The target is holo-[acyl-carrier-protein] synthase from Petrotoga mobilis.

Target sequence: MIRGIGVDIVKVDRINEKNVQKILSQKEKEIYDTFKGQKRKKEYAAGRFAVKESLIKCFKRFIPYSQITVLNKQSGEPYLDEESVKYLFEKFGGNGTIHISIAHEREFAVATAVVIDED

Starting minibinder sequence: MNLTRNEKLDLMVTLMEQVVKKMLSLNDEESEKVLQKLDKSLKEIEFTKFAREMAIDAIKAFFQ

A model of the two together, with the target as the first chain:
């Protein structure tokens, strides 16, 4: 059963040093800090922000951004780490799966998310 | 084709993301055509009418 579907778009230039610390989880901050250029840093953080906003739309509940970690498979495909999925279902109830996608189009990060209840 | 449930869901989020990305540079008429193509694609991979409407409404809510 689909619990919710979310879409969000984040303008990359809205990311700055002030808000990035509120958006990223600790694991994501570590990855963010490895990037050499400000453009890549902002694109990375904008994509994570767009995912987290999409998840808020799926659950229709406040989600602290720093509790959610988005990783990439070797293919480049984004996914939520197991701890994040566990956190969300423990917080909001149920059991299931979460599916996400991220794309970048120059000045924007685009994210989509679907949350599935299996019980 | 015989996609698993998770493969269908992964394809749904990918197709939605591609549509949203295209719509960034489209007018209303062109956007409606792309949304109709999304509906058709989701139907071909056997999503219910309710699921397809949820996906399209999520996109429209952002662009409205």
């Amino acid at each position: 059963m689909i619990r919710g579907i979310g879409v969000d778009i984040v303008k990359v230039d809205r990311i700055n040093e002030k808000n990035v610390q509120k958006i990223l989880s600790q694991k994501e901050k570590e990855i963010y800090d490895t990037f050499k250029g400000q453009k890549r840093k902002k694109e990375y953080a904008a994509g994570r922000f767009a995912v987290k906003e999409s998840l808020i739309k799926c659950f229709k509940r406040f989600i602290p951004y720093s509790q959610i970690t988005v990783l990439n498979k070797q293919s480049g495909e984004p996914y939520l780490d197991e701890e994040s999925v566990k956190y969300l279902f423990e917080k909001f109830g149920g059991n299931g799966t979460i599916h996400i996608s991220i794309a970048h189009e120059r000045e924007f990060a685009v994210a989509t998310a679907v949350v599935i209840d299996e019980d | 084709m015989n996609l698993t449930r998770n493969e269908k869901l992964d394809l749904m989020v990918t197709l939605m993301e591609q549509v949203v990305k295209k719509m960034l540079s489209l007018n209303d008429e062109e956007s409606e055509k792309v949304l109709q193509k999304l509906d058709k694609s989701l139907k071909e991979i056997e999503f219910t009418k309710f699921a397809r409407e949820m996906a399209i409404d999520a996109i429209k809510a952002f662009f409205q």

All structures and effects on binding described here are computed, and none has been measured.

Val20Asp, in binder helix 1, is predicted to bind far worse than the starting design. Valine rests against a hydrophobic patch formed by the target's Val7, Ile9 and Val110. Aspartate finds no lasting partner, and the binder adopts a different pose, probably because burying a charge against these side chains is costly.

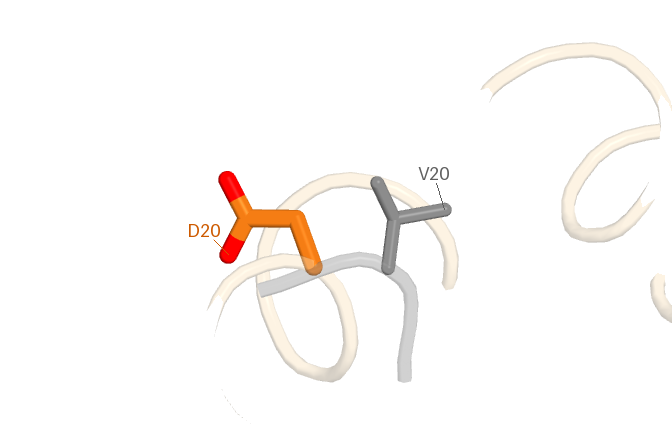
Val20Asp with the earlier binder overlaid on the new pose and no target residue near enough to draw; close-ups show old side chains in gray, new ones in orange and target residues in blue. Only one of the repeated predictions is pictured each time, with dashes for its possible hydrogen bonds; only those that persist from model to model count as bonds in the text.

Val20Ala gives a predicted gain over the start and becomes the best design so far. Alanine only grazes the target's Val7, Ile9 and Val110, but it stays nonpolar, and its smaller size may let the helix settle more comfortably. A close approach of like charges, binder Asp10 and target Glu77, also disappears.

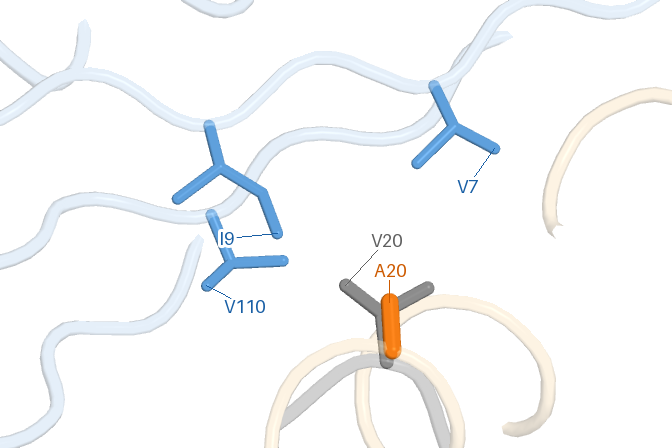
Val20Ala beside target Val7, Ile9 and Val110.

Leu9His, made on the Val20Ala design, brings a large predicted loss. In helix 1, leucine lies against the target's His99 and Ile116. The mutant cannot be placed reliably on the target, so its contacts are unknown, but a polar ring is plausibly a poor substitute for leucine beside an isoleucine.

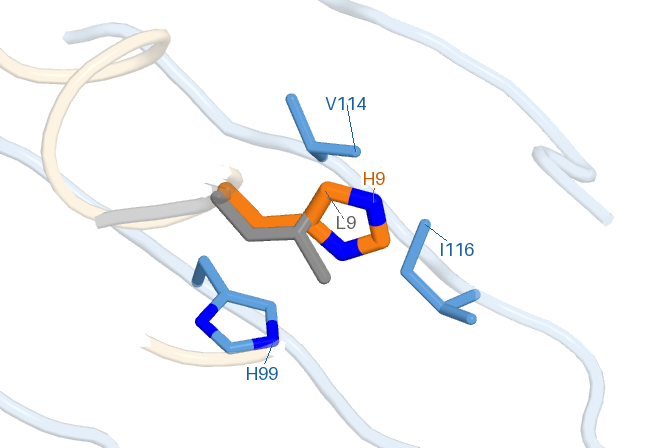
Leu9His overlaid on the earlier pose, with target His99, Val114 and Ile116.

Phe62Leu, in binder helix 3, leaves predicted binding about the same and is not kept. Leucine retains the contacts with target Asp8 and Ile9 and adds one with Val7, so the aromatic ring seems dispensable.

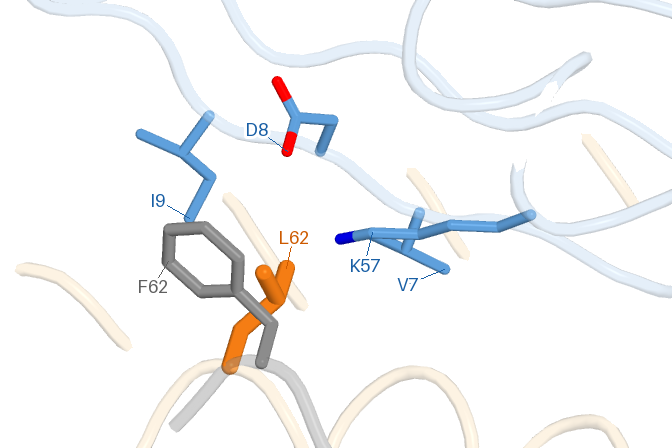
Phe62Leu with target Val7, Asp8, Ile9 and Lys57.

Ile59Met is predicted to bind far worse than the best design so far. This helix 3 isoleucine only brushes target Val7, whereas methionine sits firmly against it, and binder Asp10 is again near target Glu77. The fuller contact does not explain the loss; methionine may fit less well within the binder itself.

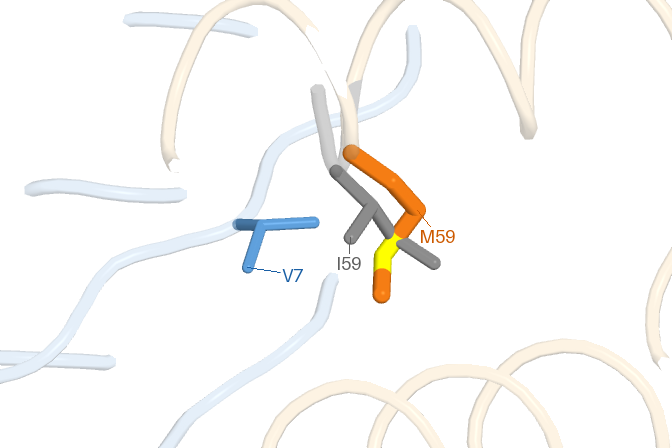
Ile59Met next to target Val7.

Val13Ala causes a large predicted loss. From the middle of helix 1, valine meets the target's His99, Ile100, Ser101, Ala113 and Val114. Alanine keeps only the Ile100 contact and a backbone hydrogen bond to target Thr112. Binder Met12 now reaches target Val114, but apparently cannot replace the surface that valine covers.

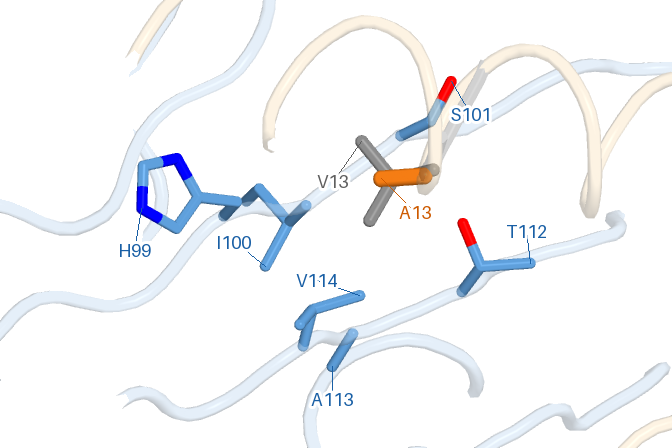
Val13Ala among target His99, Ile100, Ser101, Thr112, Ala113 and Val114.

With Lys21Tyr, in helix 1, the binder is predicted to bind far worse. Lysine lies along target Glu105, where its positive charge is a natural match. In the mutant the binder shifts, tyrosine makes only glancing contact with target Ile2, and binder Met12 leaves target Ile5. The lysine may therefore help hold the helix in register.

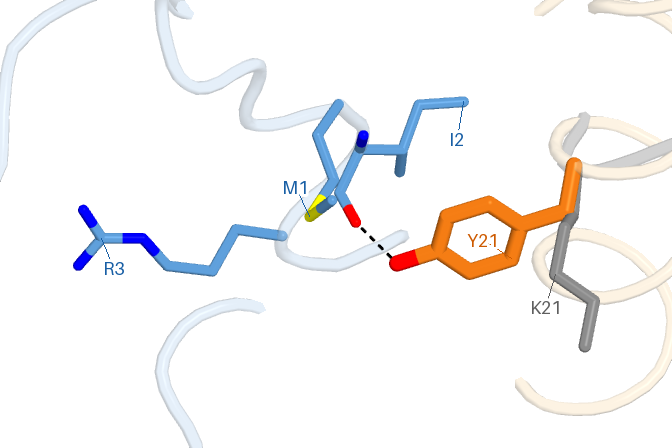
Lys21Tyr with the earlier binder overlaid on the new pose, near target Met1, Ile2 and Arg3.

Phe62Met results in a predicted loss. Like leucine, methionine touches the target's Val7, Asp8 and Ile9, so these contacts do not explain the difference between them. Elsewhere, binder Met12 loses target Ile5 and binder Asp10 approaches target Glu77, which suggests a subtle change in how helix 1 sits.

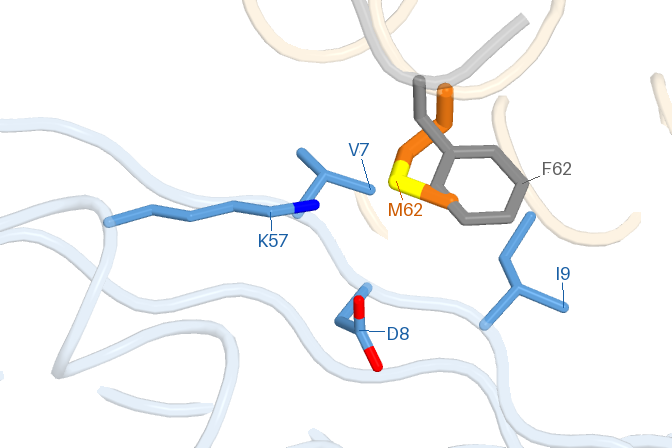
Phe62Met with target Val7, Asp8, Ile9 and Lys57.

Met54Val, in helix 3, is predicted to bind far worse. Methionine spans the target's Ile2 and Ile5, while the short, branched valine reaches only Ile5. Binder Asp10 also nears target Glu77, but the lost hydrophobic reach is the likelier cause.

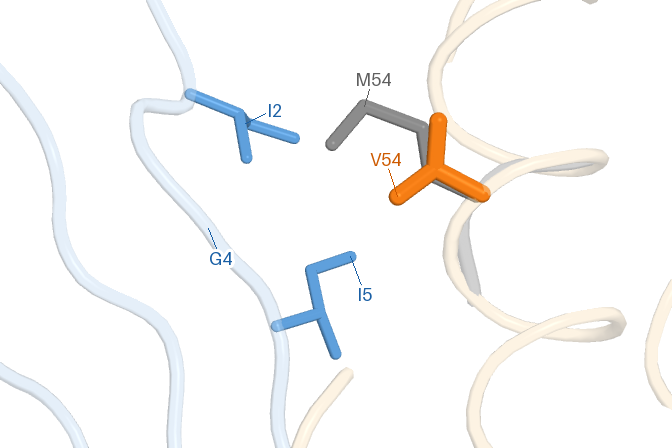
Met54Val beside target Ile2, Gly4 and Ile5.

For Leu24Ser, the predicted loss is large. In the best design so far, this helix 1 leucine covers the target's Ile9 and Phe108. No dependable placement emerges for the mutant, and a small polar serine presumably offers little to those two hydrophobic side chains.

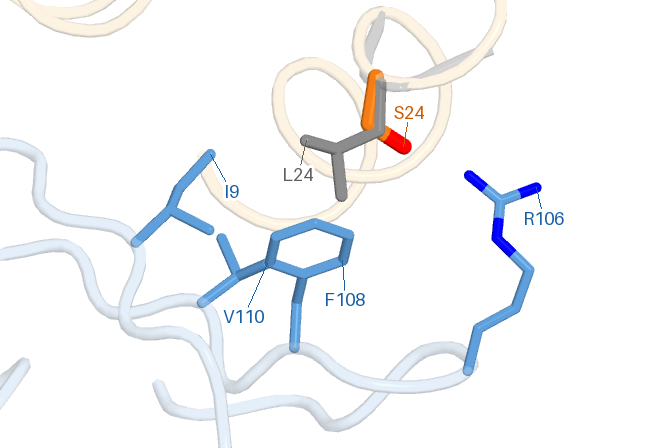
Leu24Ser overlaid on the earlier pose, with target Ile9, Arg106, Phe108 and Val110.

Ala58Tyr is predicted to bind far worse. The alanine methyl group on helix 3 sits directly against target Ile5. With tyrosine the arrangement of the complex is uncertain, possibly because so close an approach leaves no room for a ring.

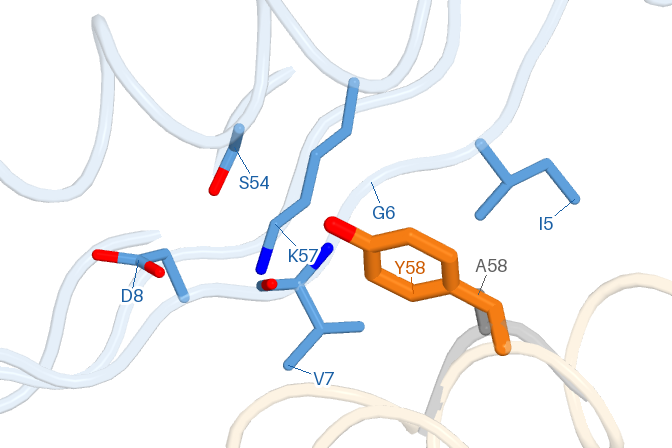
Ala58Tyr overlaid on the earlier pose, with target Ile5, Gly6, Val7, Asp8, Ser54 and Lys57.

Met16Phe produces a large predicted loss. Methionine extends from helix 1 to the target's Ile5 and Thr112. Phenylalanine holds no consistent contact, and the binder docks differently. Both residues are hydrophobic, so the site seems to need the slim, flexible shape of methionine.

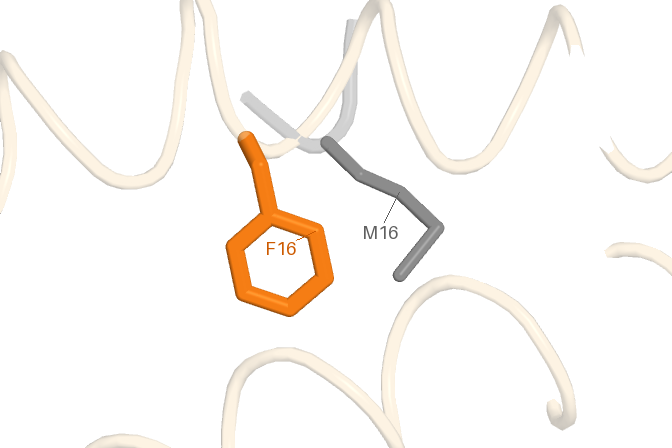
Met16Phe with the earlier binder overlaid on the new pose and no target residue near enough to draw.

Ala58Asn is predicted to bind worse. Asparagine still meets target Ile5, but binder Met12 no longer does, while binder Glu17 gains target Thr112 and binder Asp10 nears target Glu77. A polar amide is probably ill suited to an isoleucine neighbor, though it costs less than the much bulkier tyrosine.

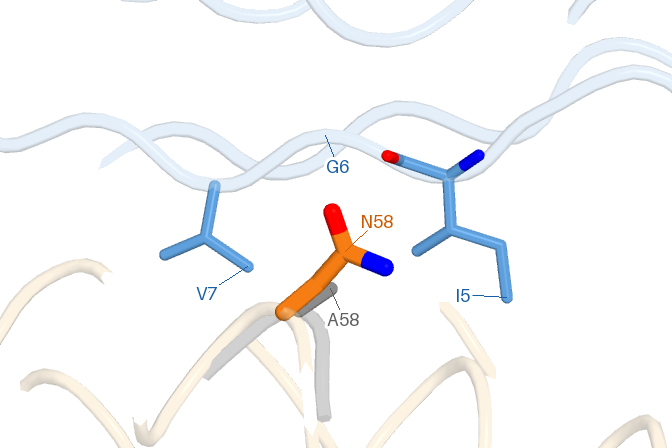
Ala58Asn beside target Ile5, Gly6 and Val7.

Leu9Gln leads to a large predicted loss. Glutamine touches the same target residues as leucine, His99 and Ile116, so the contacts alone do not account for it. Together with the histidine mutant, it suggests that this position needs a nonpolar side chain.

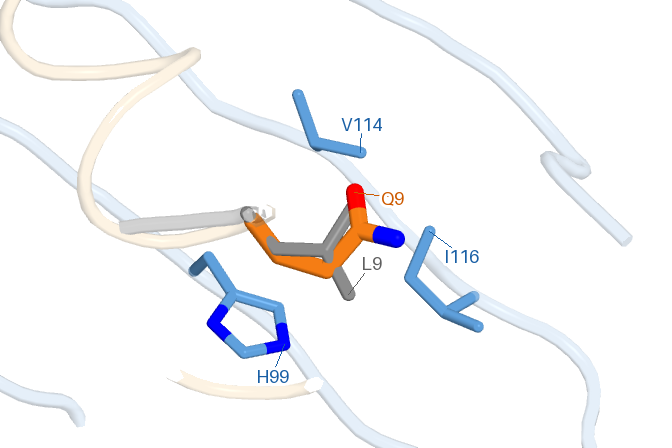
Leu9Gln with target His99, Val114 and Ile116.

Asn6Gln, early in helix 1, is predicted to bind far worse. Asparagine rests on target His99, which glutamine only skims, and binder Val13 loses its contact with target Ala113. The change keeps the amide and adds one methylene, so side-chain length appears to matter here.

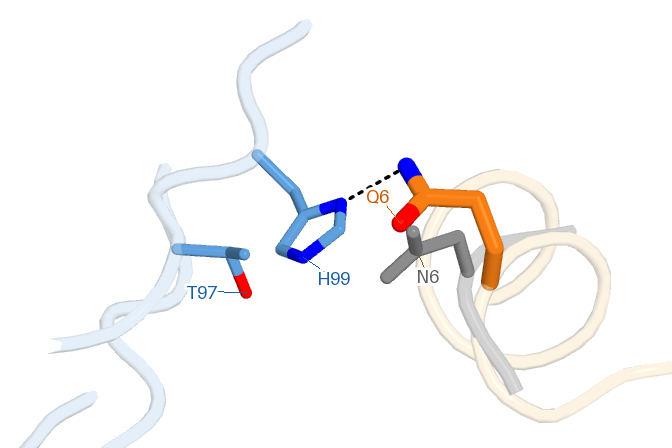
Asn6Gln near target Thr97 and His99.

Met54Leu makes no clear difference to predicted binding, and methionine stays. Unlike valine, leucine reaches both Ile2 and Ile5 of the target, supporting the idea that spanning the pair is what counts. Binder Met12 leaves target Ile5 and binder Asp10 nears target Glu77 here too, so those shifts alone seem insufficient to cause a loss.

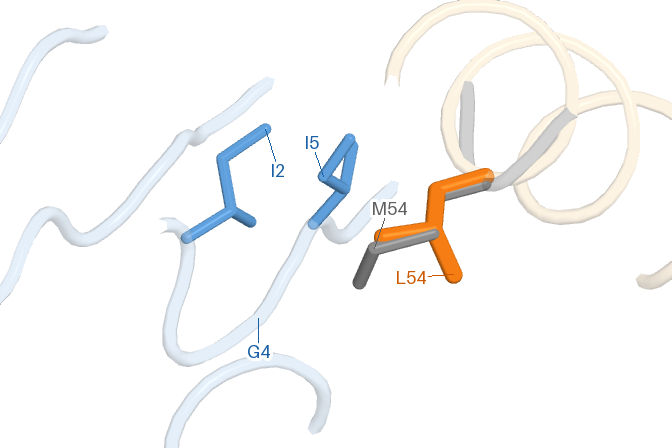
Met54Leu beside target Ile2, Gly4 and Ile5.

Phe62Ala is predicted to bind better and joins Val20Ala in the best design so far. Alanine contacts the target's Val7 and Ile9 but not Asp8, which phenylalanine, leucine and methionine all touch. It may help by keeping hydrophobic contact without crowding that charged residue. The gain comes even though binder Asp10 is back near target Glu77.

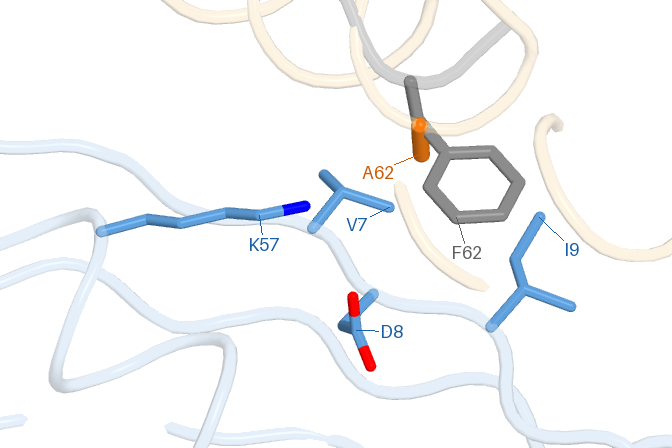
Phe62Ala with target Val7, Asp8, Ile9 and Lys57.

Glu46Gly yields a predicted gain over that double mutant and is carried forward. The position lies in a binder loop, and neither residue makes lasting contact with the target, so the interface offers no explanation. Glycine may allow a more relaxed turn, or removing the charge may help indirectly.

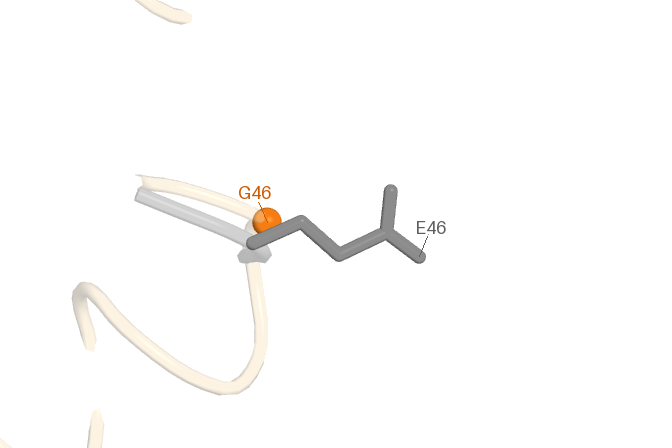
Glu46Gly, with no target residue near enough to draw.

Ile59Val is predicted to bind about as well as the best design so far and is not adopted. Valine, like isoleucine, only grazes target Val7. Binder Met12 gains contacts with target Ile5 and Val114, and binder Val13 with target Thr112, to no evident benefit. Set beside the methionine mutant, this suggests that position 59 suits a compact, beta-branched residue.

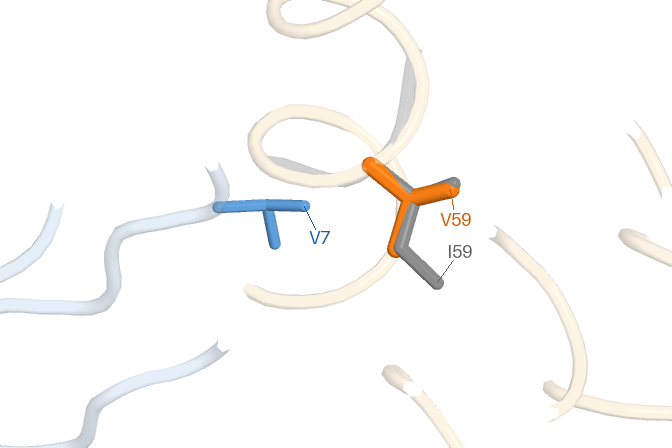
Ile59Val next to target Val7.

The best design overall carries Val20Ala, Glu46Gly and Phe62Ala. It is predicted to bind far better than the start, and its interface is modelled with confidence.

Final sequence: MNLTRNEKLDLMVTLMEQVAKKMLSLNDEESEKVLQKLDKSLKEIGFTKFAREMAIDAIKAAFQ

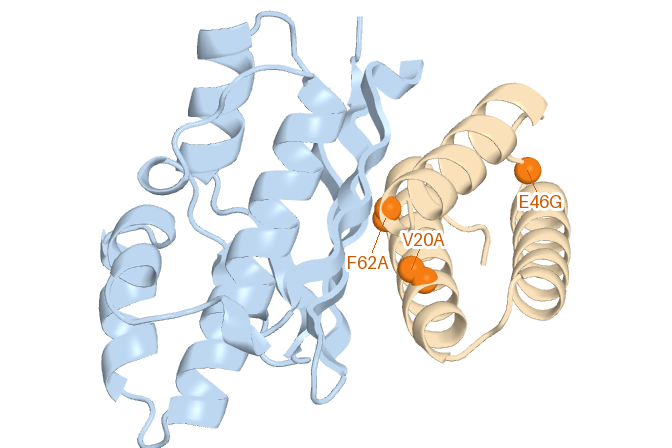
The final complex, with the target in pale blue, the binder in pale orange and the side chains that differ from the start as orange spheres.

The predictions favor a binder that lays helices 1 and 3 across the target's strands with closely sized, mostly hydrophobic side chains. On helix 1, that means nonpolar Leu9 against target His99 and Ile116, Val13 filling the space by target Ile100 and Val114, flexible Met16 at target Ile5 and Thr112, and Leu24 over target Ile9 and Phe108. Among the polar positions, they favor the short Asn6 at target His99 and Lys21 beside target Glu105. Binder Arg5 forms a salt bridge with target Glu118, and binder Asp10 and Glu17 hydrogen-bond to target His99 and Ser101, respectively, though no mutant tests these three.

On helix 3, the predictions favor methionine or leucine at 54 to span target Ile2 and Ile5, alanine at 58, and isoleucine or valine at 59. Alanine is the best residue tried at binder positions 20 and 62, both facing target Val7 and Ile9, and glycine is preferred to glutamate at loop position 46. The changes to avoid are polar or charged groups on the hydrophobic patches, aromatic rings at 16, 21 or 58, methionine at 59 or 62, and side chains too short to reach their partners at 13, 24 or 54.